Engineer: The target is an HTH deoR-type domain-containing protein from Coriobacteriia: MNVRVFSASKRTGFRKGWQQVSSEESSPADRQSFILEWLDSNPSIAVSDVQKEFGVSDVTVRHDLVALESAGKVRRVRGGAVSLARTMLMSYPEERINFNVAAKDRIAHAAAGLVEDGDVIIADIGTTAYQFVRHLESKKDITIITGDLSIAHFASFNLPGAEVMLLGGKVRKEHLYLAGAMTLDAMSKLYADKAFLSCDGFHHDHGFTVEHDFSTTIKRAYIANSRQSVMMIDSSKLGRTSFYRFSTMDGFDCVITDADPDGYLAESIEHTKHAPRLLIASS

The starting minibinder is: MKLTSDEIWEAFNDFKRERILSAPGSPQDRSPEERERSKAAVRRFMDDYGAEGEDAIFPNFMLRILS

Structure prediction before any mutation:
């Protein structure tokens, strides 16, 4: 059999000549890293995909998938595996998961650049905060405080440099995050270096708003119990007002967006007594 | 006075930046003497703004952190 390959350098990676006819074999660590990287961009991976990449038996690949499942990083299915992180993401409303994915990723990447090794950080609830946490793989000796079950699960299994503090309390079934008096009491005992928040809308006259009133008090606790607060807001939420205000522009030290098309944020910041920095995470 | 709960919360954030965060490091890691001065300042804020009940939540959180 013609053992690859050539096609080669711009293929999904630079394969070292193969596996090819070399006396060396891929390591479990190399294969497992490939599986996890694949699942960052794809909903599932097939045993055959791994076999094609590494030239190993299906028994070998199944052992790799068992190891990853045992580590809480994938869920095995017939013929392959799915991302456990994507499974947890499915607990968010589907329209939020699929909306503005590229913009949220750019914002999340910029927000991750503000995190320093050794930081204690708060990660708010929602899909933007989830994407933010996914960019923290390289950080060392950080602590992540969160009330979001999907974030806590992802960080616990995928961020080796992070200690995770899950704020306890009553689970809200629609979104799998914790809220209420116990959650607030737990947060009252903690102080963070930086808090990374999201919202459902910002309007010049109405401030930062959310759909549900039970979110307002905990978000204010995040701001109150941190040294710096950072707002992550994609441009589709500018000029919009949801039901409950939790903060004005003055409440933040930094605002990160993907775009500010009419200078809407910049103008609001210009008229703010405590003006946050504006970071535009363009491509 | 006629400040709303939102205005009291905003005033507390300004107070935190100006009086509590003006010193380096986390509030909870400061010397016992500094923490006592900071607690007194938080209590004075609460008196000056009439922060009671729900309006005292975040000032009380800071008192707990400083304890």
């Amino acid at each position: 059999m013609n053992v690859r390959v050539f096609s080669a350098s711009k293929r999904t990676g630079f394969r070292k000549g193969w596996q090819q006819v070399s006396s060396e074999e891929s390591s479990p660590a190399d294969r497992q890293s490939f599986i996890l990287e694949w699942l960052d961009s794809n909903p599932s991976i097939a045993v055959s995909d791994v076999q094609k990449e590494f030239g190993v038996s299906d028994v070998t690949v199944r052992h790799d998938l068992v190891a990853l499942e045992s580590a809480g990083k994938v869920r095995r299915v017939r013929g392959g595996a799915v991302s456990l992180a994507r499974t947890m993401l499915m607990s968010y409303p589907e329209e939020r998961i699929n909306f503005n994915v590229a913009a949220k990723d750019r914002i999340a990447h910029a927000a991750a650049g503000l995190v320093e090794d050794g930081d204690v950080i708060i990660a708010d609830i929602g899909t933007t905060a989830y994407q933010f946490v996914r960019h923290l793989e390289s950080k060392k000796d950080i602590t992540i405080i969160t009330g979001d079950l999907s974030i806590a699960h992802f960080a616990s299994f995928n961020l080796p440099g992070a200690e995770v503090m899950l704020l306890g309390g009553k689970v809200r079934k629609e979104h799998l995050y914790l809220a209420g008096a116990m959650t607030l009491d737990a947060m009252s005992k903690l102080y963070a270096d930086k808090a990374f928040l999201s919202c459902d809308g910002f309007h010049h006259d109405h401030g930062f708003t959310v759909e549900h009133d039970f979110s307002t008090t905990i978000k204010r606790a995040y701001i109150a119990n941190s040294r710096q607060s950072v707002m992550m807001i994609d441009s589709s939420k500018l000029g919009r007002t949801s039901f409950y205000r939790f903060s004005t522009m003055d409440g933040f030290d930094c605002v990160i967006t993907d775009a500010d098309p009419d200078g809407y944020l910049a103008e609001s910041i210009e008229h703010t007594k405590h003006a946050p920095r504006l970071l535009i995470a363009s491509s | 006075m006629k400040l709303t709960s939102d205005e009291i919360w905003e005033a507390f954030n300004d107070f935190k930046r100006e009086r509590i965060l003006s010193a380096p490091g986390s509030p909870q890691d400061r010397s016992p003497e500094e923490r006592e001065r900071s607690k007194a300042a938080v209590r004075r804020f609460m008196d000056d703004y009439g922060a009671e009940g729900e309006d005292a939540i975040f000032p009380n959180f800071m008192l707990r952190i400083l304890s």

Analyst: All structures and binding outcomes here are computed predictions, not measurements.

Engineer: The first mutant has binder replacements P27->M and I65->L. Loop residue P27 rests against target Y191, and I65 in helix 3 against target K189, L190 and Y191. Is the pair beneficial, detrimental or neutral?

Analyst: Detrimental, by prediction, so the start remains the template, the best design so far. Both new residues touch target Y191, but L65 loses K189 and L190, and binder F61 loses target N225. Leucine's shape may fit less well, though neither replacement is isolated.

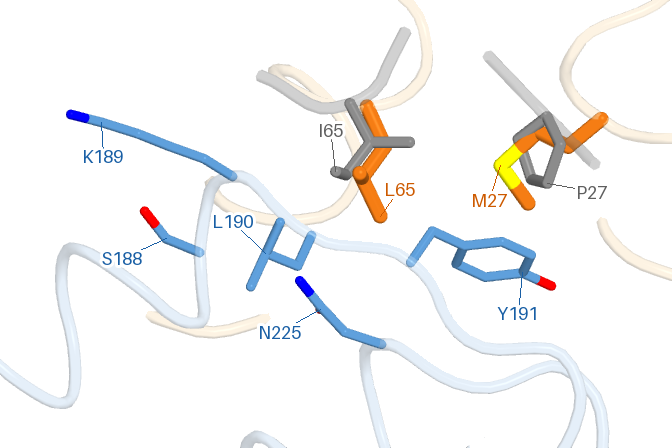
Binder I65->L and P27->M near target K189, L190 and Y191, with old side chains gray, new ones orange and target residues blue. Throughout, dashed lines are the polar contacts of just the one model drawn; only those that persist from model to model count as bonds in the text.

Engineer: Binder F61, in helix 3, nestles among target L184, S188, A221 and N225. Is F61->I going to bind worse?

Analyst: Yes, far worse in the prediction, with no reliable placement on the target. A branched side chain probably cannot stand in for the flat ring.

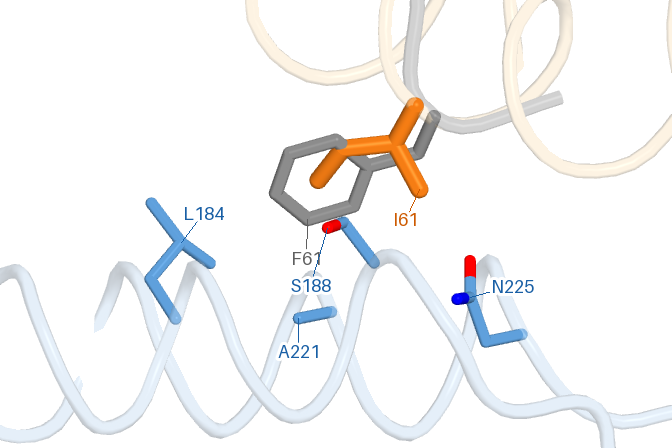
Binder F61->I beside target L184, S188, A221 and N225.

Engineer: In binder helix 1, D6 forms salt bridges with target R220 and R245, while K16 hydrogen-bonds to the target backbone at I223, A224 and S226. Would D6->S with K16->H make binding worse or better?

Analyst: Much worse, as modelled, leaving no trustworthy complex. Serine lacks the charge and histidine lacks lysine's reach; either could be responsible.

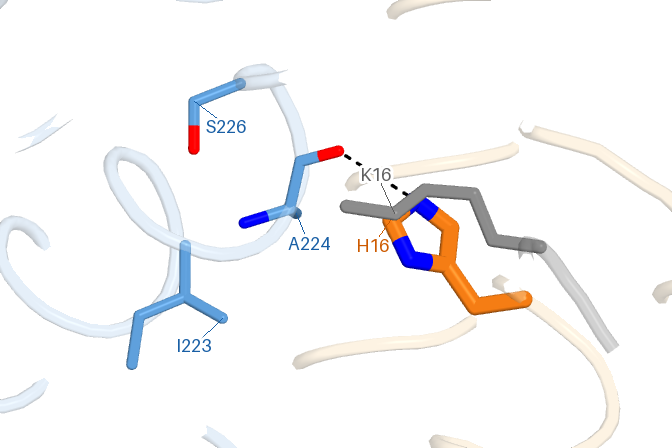
Binder K16->H near target I223, A224 and S226.

Engineer: D6->K alone changes the binder's partner for those two arginines. Would it be worth keeping?

Analyst: No, predicted binding declines sharply, and the docking is uncertain. Lysine likely turns attraction to target R220 and R245 into repulsion.

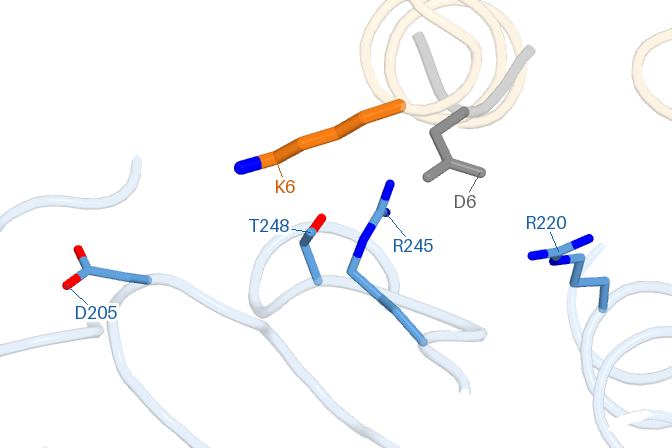
Binder D6->K near target R220 and R245.

Engineer: D6->L with K16->L replaces the same salt-bridging and backbone-bonding binder residues. Which way does binding move?

Analyst: Steeply downward in the prediction, without a dependable arrangement. Leucine side chains offer neither charge nor hydrogen bonds, which plausibly matters at one or both positions.

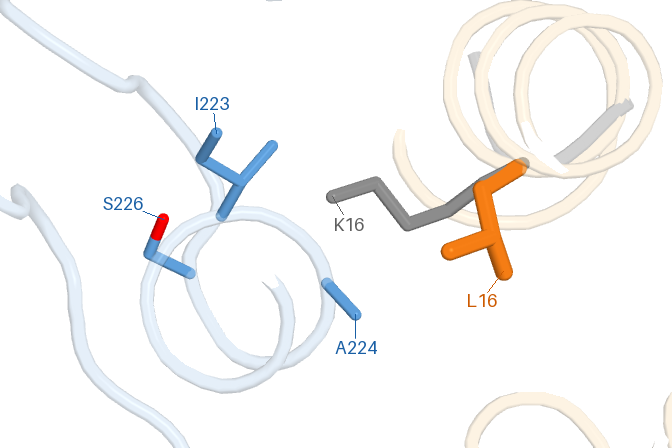
Binder K16->L, overlaid on the template's pose, near target I223, A224 and S226.

Engineer: Binder W9, in helix 1, lies against target R220, I223 and S247. Is binding gained or reduced with W9->Q?

Analyst: Predicted binding is greatly reduced, and no convincing complex emerges. This patch seems to need a broad, largely nonpolar face, which glutamine lacks.

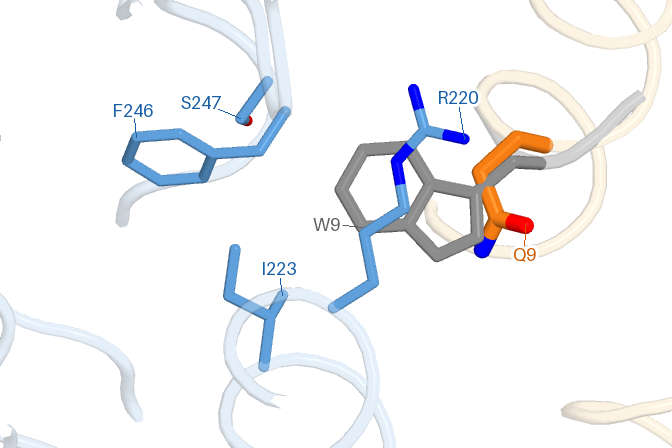
Binder W9->Q, overlaid on the template's pose, near target R220, I223 and S247.

Engineer: Binder R17, in helix 1, pairs with target D253 and hydrogen-bonds to target H274 and the D250 backbone. Binder I65 covers target K189 to Y191. How would you label R17->E with I65->R?

Analyst: Strongly detrimental, as computed, with the binder's position unresolved. Glutamate may repel target D253, and arginine puts charge where a hydrophobic side chain sat; their effects cannot be separated.

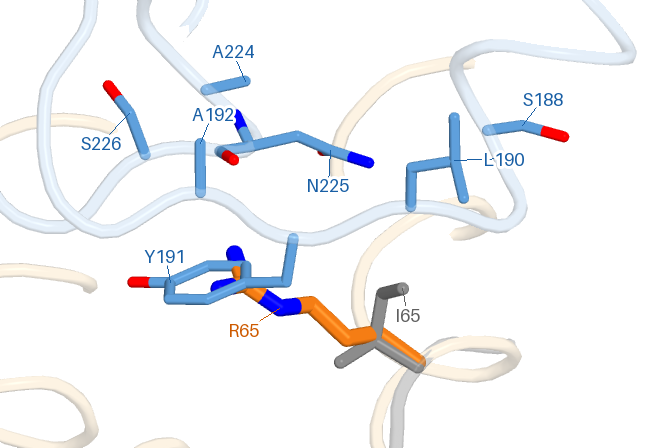
Binder I65->R, overlaid on the template's pose, near target L190, Y191 and N225.

Engineer: Binder loop residue R30 sits near the likewise positive target R227, and binder F61 occupies the patch around target L184. Will R30->D with F61->V bind worse?

Analyst: Yes, it is expected to be far worse, and no contacts can be trusted. Aspartate could relieve repulsion, but losing the ring probably dominates, given F61->I.

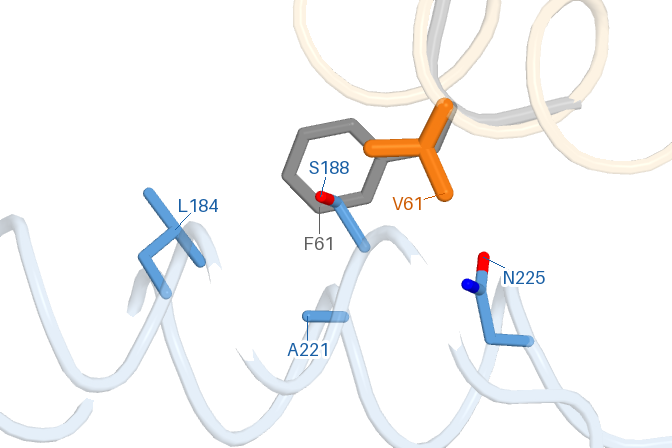
Binder F61->V, overlaid on the template's pose, near target L184, S188, A221 and N225.

Engineer: Binder loop residue A23 hydrogen-bonds through its backbone to target R227. Would A23->N be worse or better?

Analyst: Neither, by prediction, so the template stays. The bond persists, presumably because it does not involve the side chain.

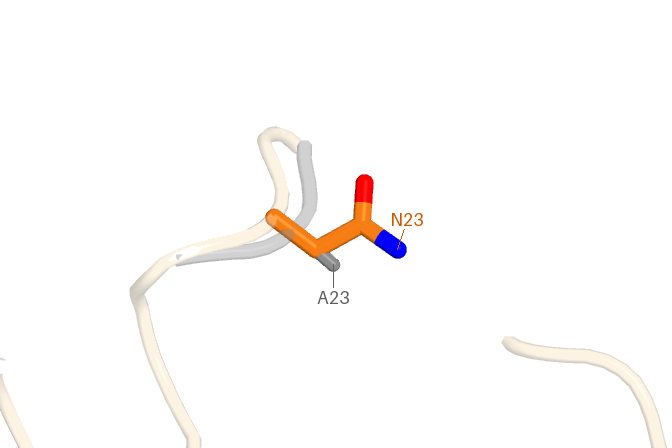
Binder A23->N, with no target residue close enough to draw.

Engineer: Binder L21, in helix 1, leans on target R227 and bonds to it through its own backbone. Would L21->D be worth keeping?

Analyst: Yes, predicted binding improves, and this mutant becomes the template. D21 keeps both interactions and adds a hydrogen bond to target Y191. That bond, plus a negative charge near the arginine, may explain the gain. Meanwhile, binder K16 trades its hydrogen bond to target A224 for packing, and binder I65 loses target K189.

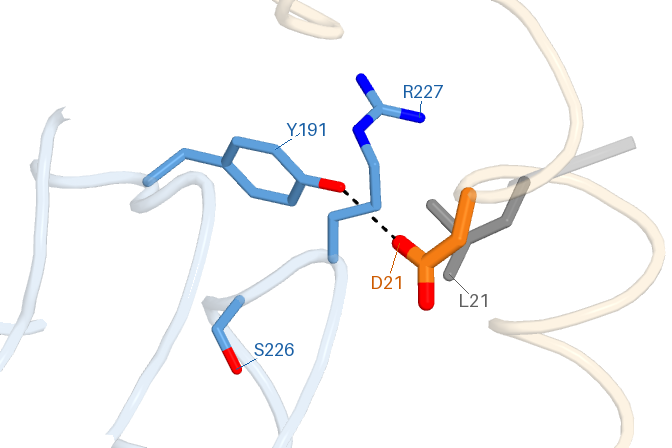
Binder L21->D near target Y191, S226 and R227.

Engineer: Binder loop residue G25 also offers its backbone to target R227. In which direction does G25->Q move binding?

Analyst: Sharply downward, as modelled. The bond survives, while binder F58 and R64 lose packing against target T217 and S188, respectively, and binder D14 nears the like-charged target D250. The local contact doesn't explain the drop; perhaps the loop needs glycine's conformational freedom.

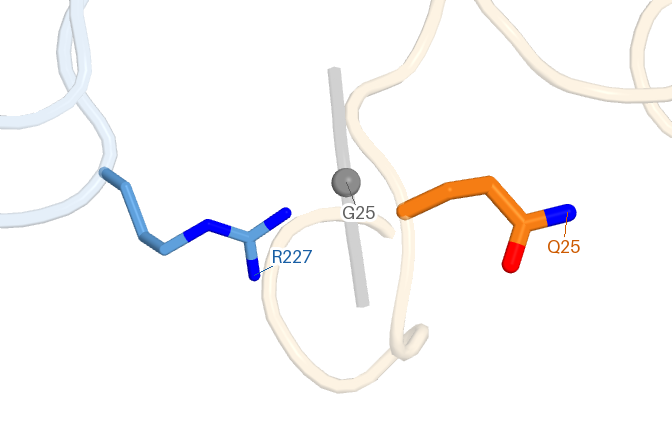
Binder G25->Q near target R227.

Engineer: In helix 3, binder F58 touches target T217, R220, A221 and A224, and binder F61 touches target L184, S188, A221 and N225. Is binding gained or reduced with F58->Y and F61->H?

Analyst: Gained, in the prediction, and both enter the template. Y58 hydrogen-bonds to the backbone of target T217 and H61 to target N225, each retaining most of its packing. Binder I57 now meets target L184, though binder K16 loses its bond to target I223. Rings with polar groups seem to suit this partly polar surface, but neither replacement earns separate credit.

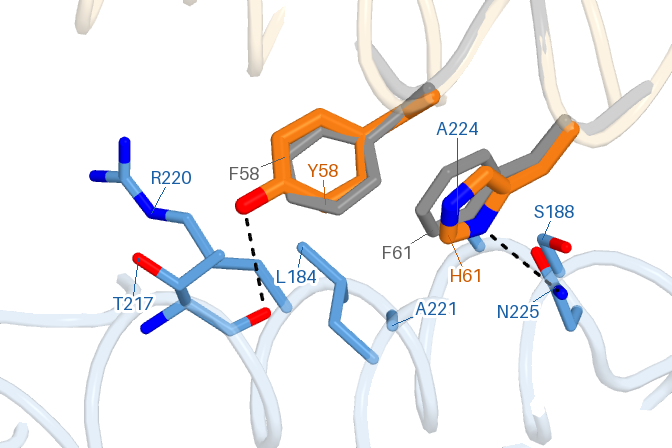
Binder F58->Y and F61->H near target L184, T217, A221 and N225.

Engineer: Binder I65 now contacts target K189, L190, Y191 and N225. Is I65->N beneficial, detrimental or neutral?

Analyst: Highly detrimental, by prediction, with no credible docking. Together with the earlier mutants here, this suggests a preference for isoleucine's hydrophobicity and possibly its shape.

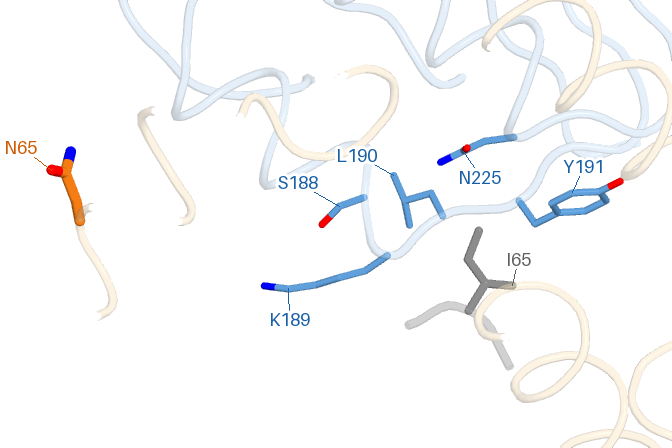
Binder I65->N, overlaid on the template's pose, near target K189, L190 and Y191.

Engineer: Binder loop residue P24 only grazes target R227, while binder H61 contacts target L184, S188 and N225. Is P24->W with H61->N going to bind worse?

Analyst: Yes, far worse, as computed. W24 stays peripheral, and N61 keeps only target S188, losing the hydrogen bond. Ring loss is again the likely cause, although removing proline could also alter the loop.

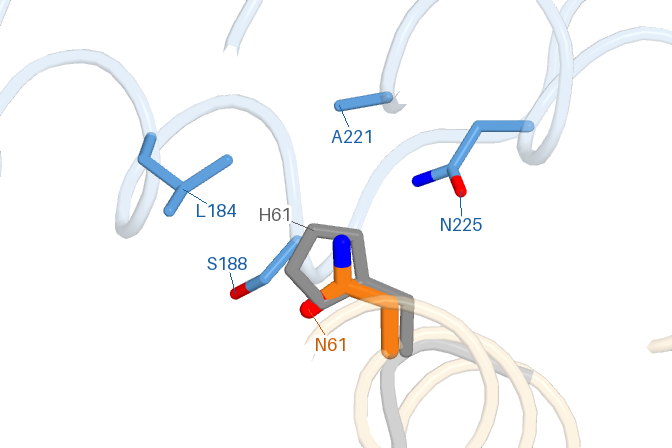
Binder H61->N near target L184, S188, A221 and N225.

Engineer: In helix 1, binder W9 now rests on target R220, I223 and A224, and binder F12 just brushes A224. Would W9->F with F12->Y be worse or better?

Analyst: Better, by prediction, so both join the template. F9 holds target R220 and I223, and Y12 remains marginal. Binder E10 gains a hydrogen bond to target T248 but approaches the like-charged D250. A smaller ring may let the helix settle differently, though the contacts don't show which replacement helps.

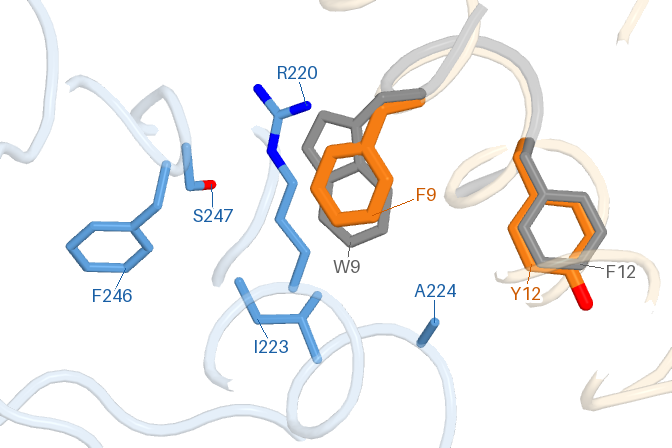
Binder W9->F and F12->Y near target R220, I223 and A224.

Engineer: Which design is best overall?

Analyst: This last template, predicted to bind far better than the start. It carries W9->F, F12->Y, L21->D, F58->Y and F61->H: MKLTSDEIFEAYNDFKRERIDSAPGSPQDRSPEERERSKAAVRRFMDDYGAEGEDAIYPNHMLRILS

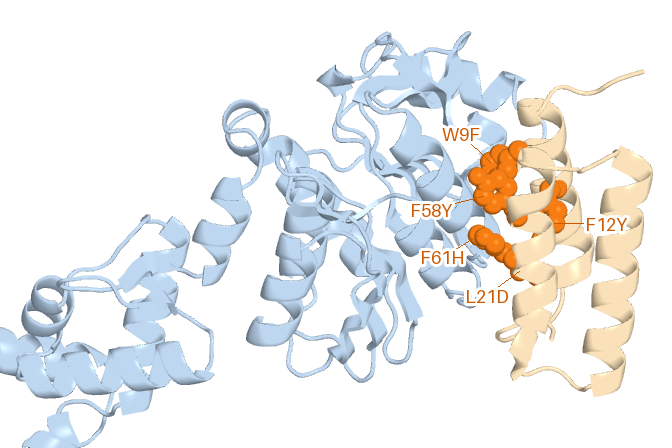
The final complex, with the target pale blue, the binder pale orange and side chains that differ from the start as orange spheres.

Engineer: What does this target want from a binder?

Analyst: Along binder helix 1, the predictions favor an acid at position 6 for target R220 and R245, an aromatic ring at 9 against target R220 and I223, and aspartate at 21 for target Y191 and R227. Binder K16 and R17 supply long, basic side chains that reach the target backbone, though neither is changed alone.

In binder helix 3, they favor hydrogen-bonding rings at 58 and 61, facing target T217 and N225, and isoleucine at 65 over target K189 to Y191. They argue against reversing the charge at binder position 6, removing the ring at 9 or 61, making 65 polar, or replacing loop G25 with glutamine.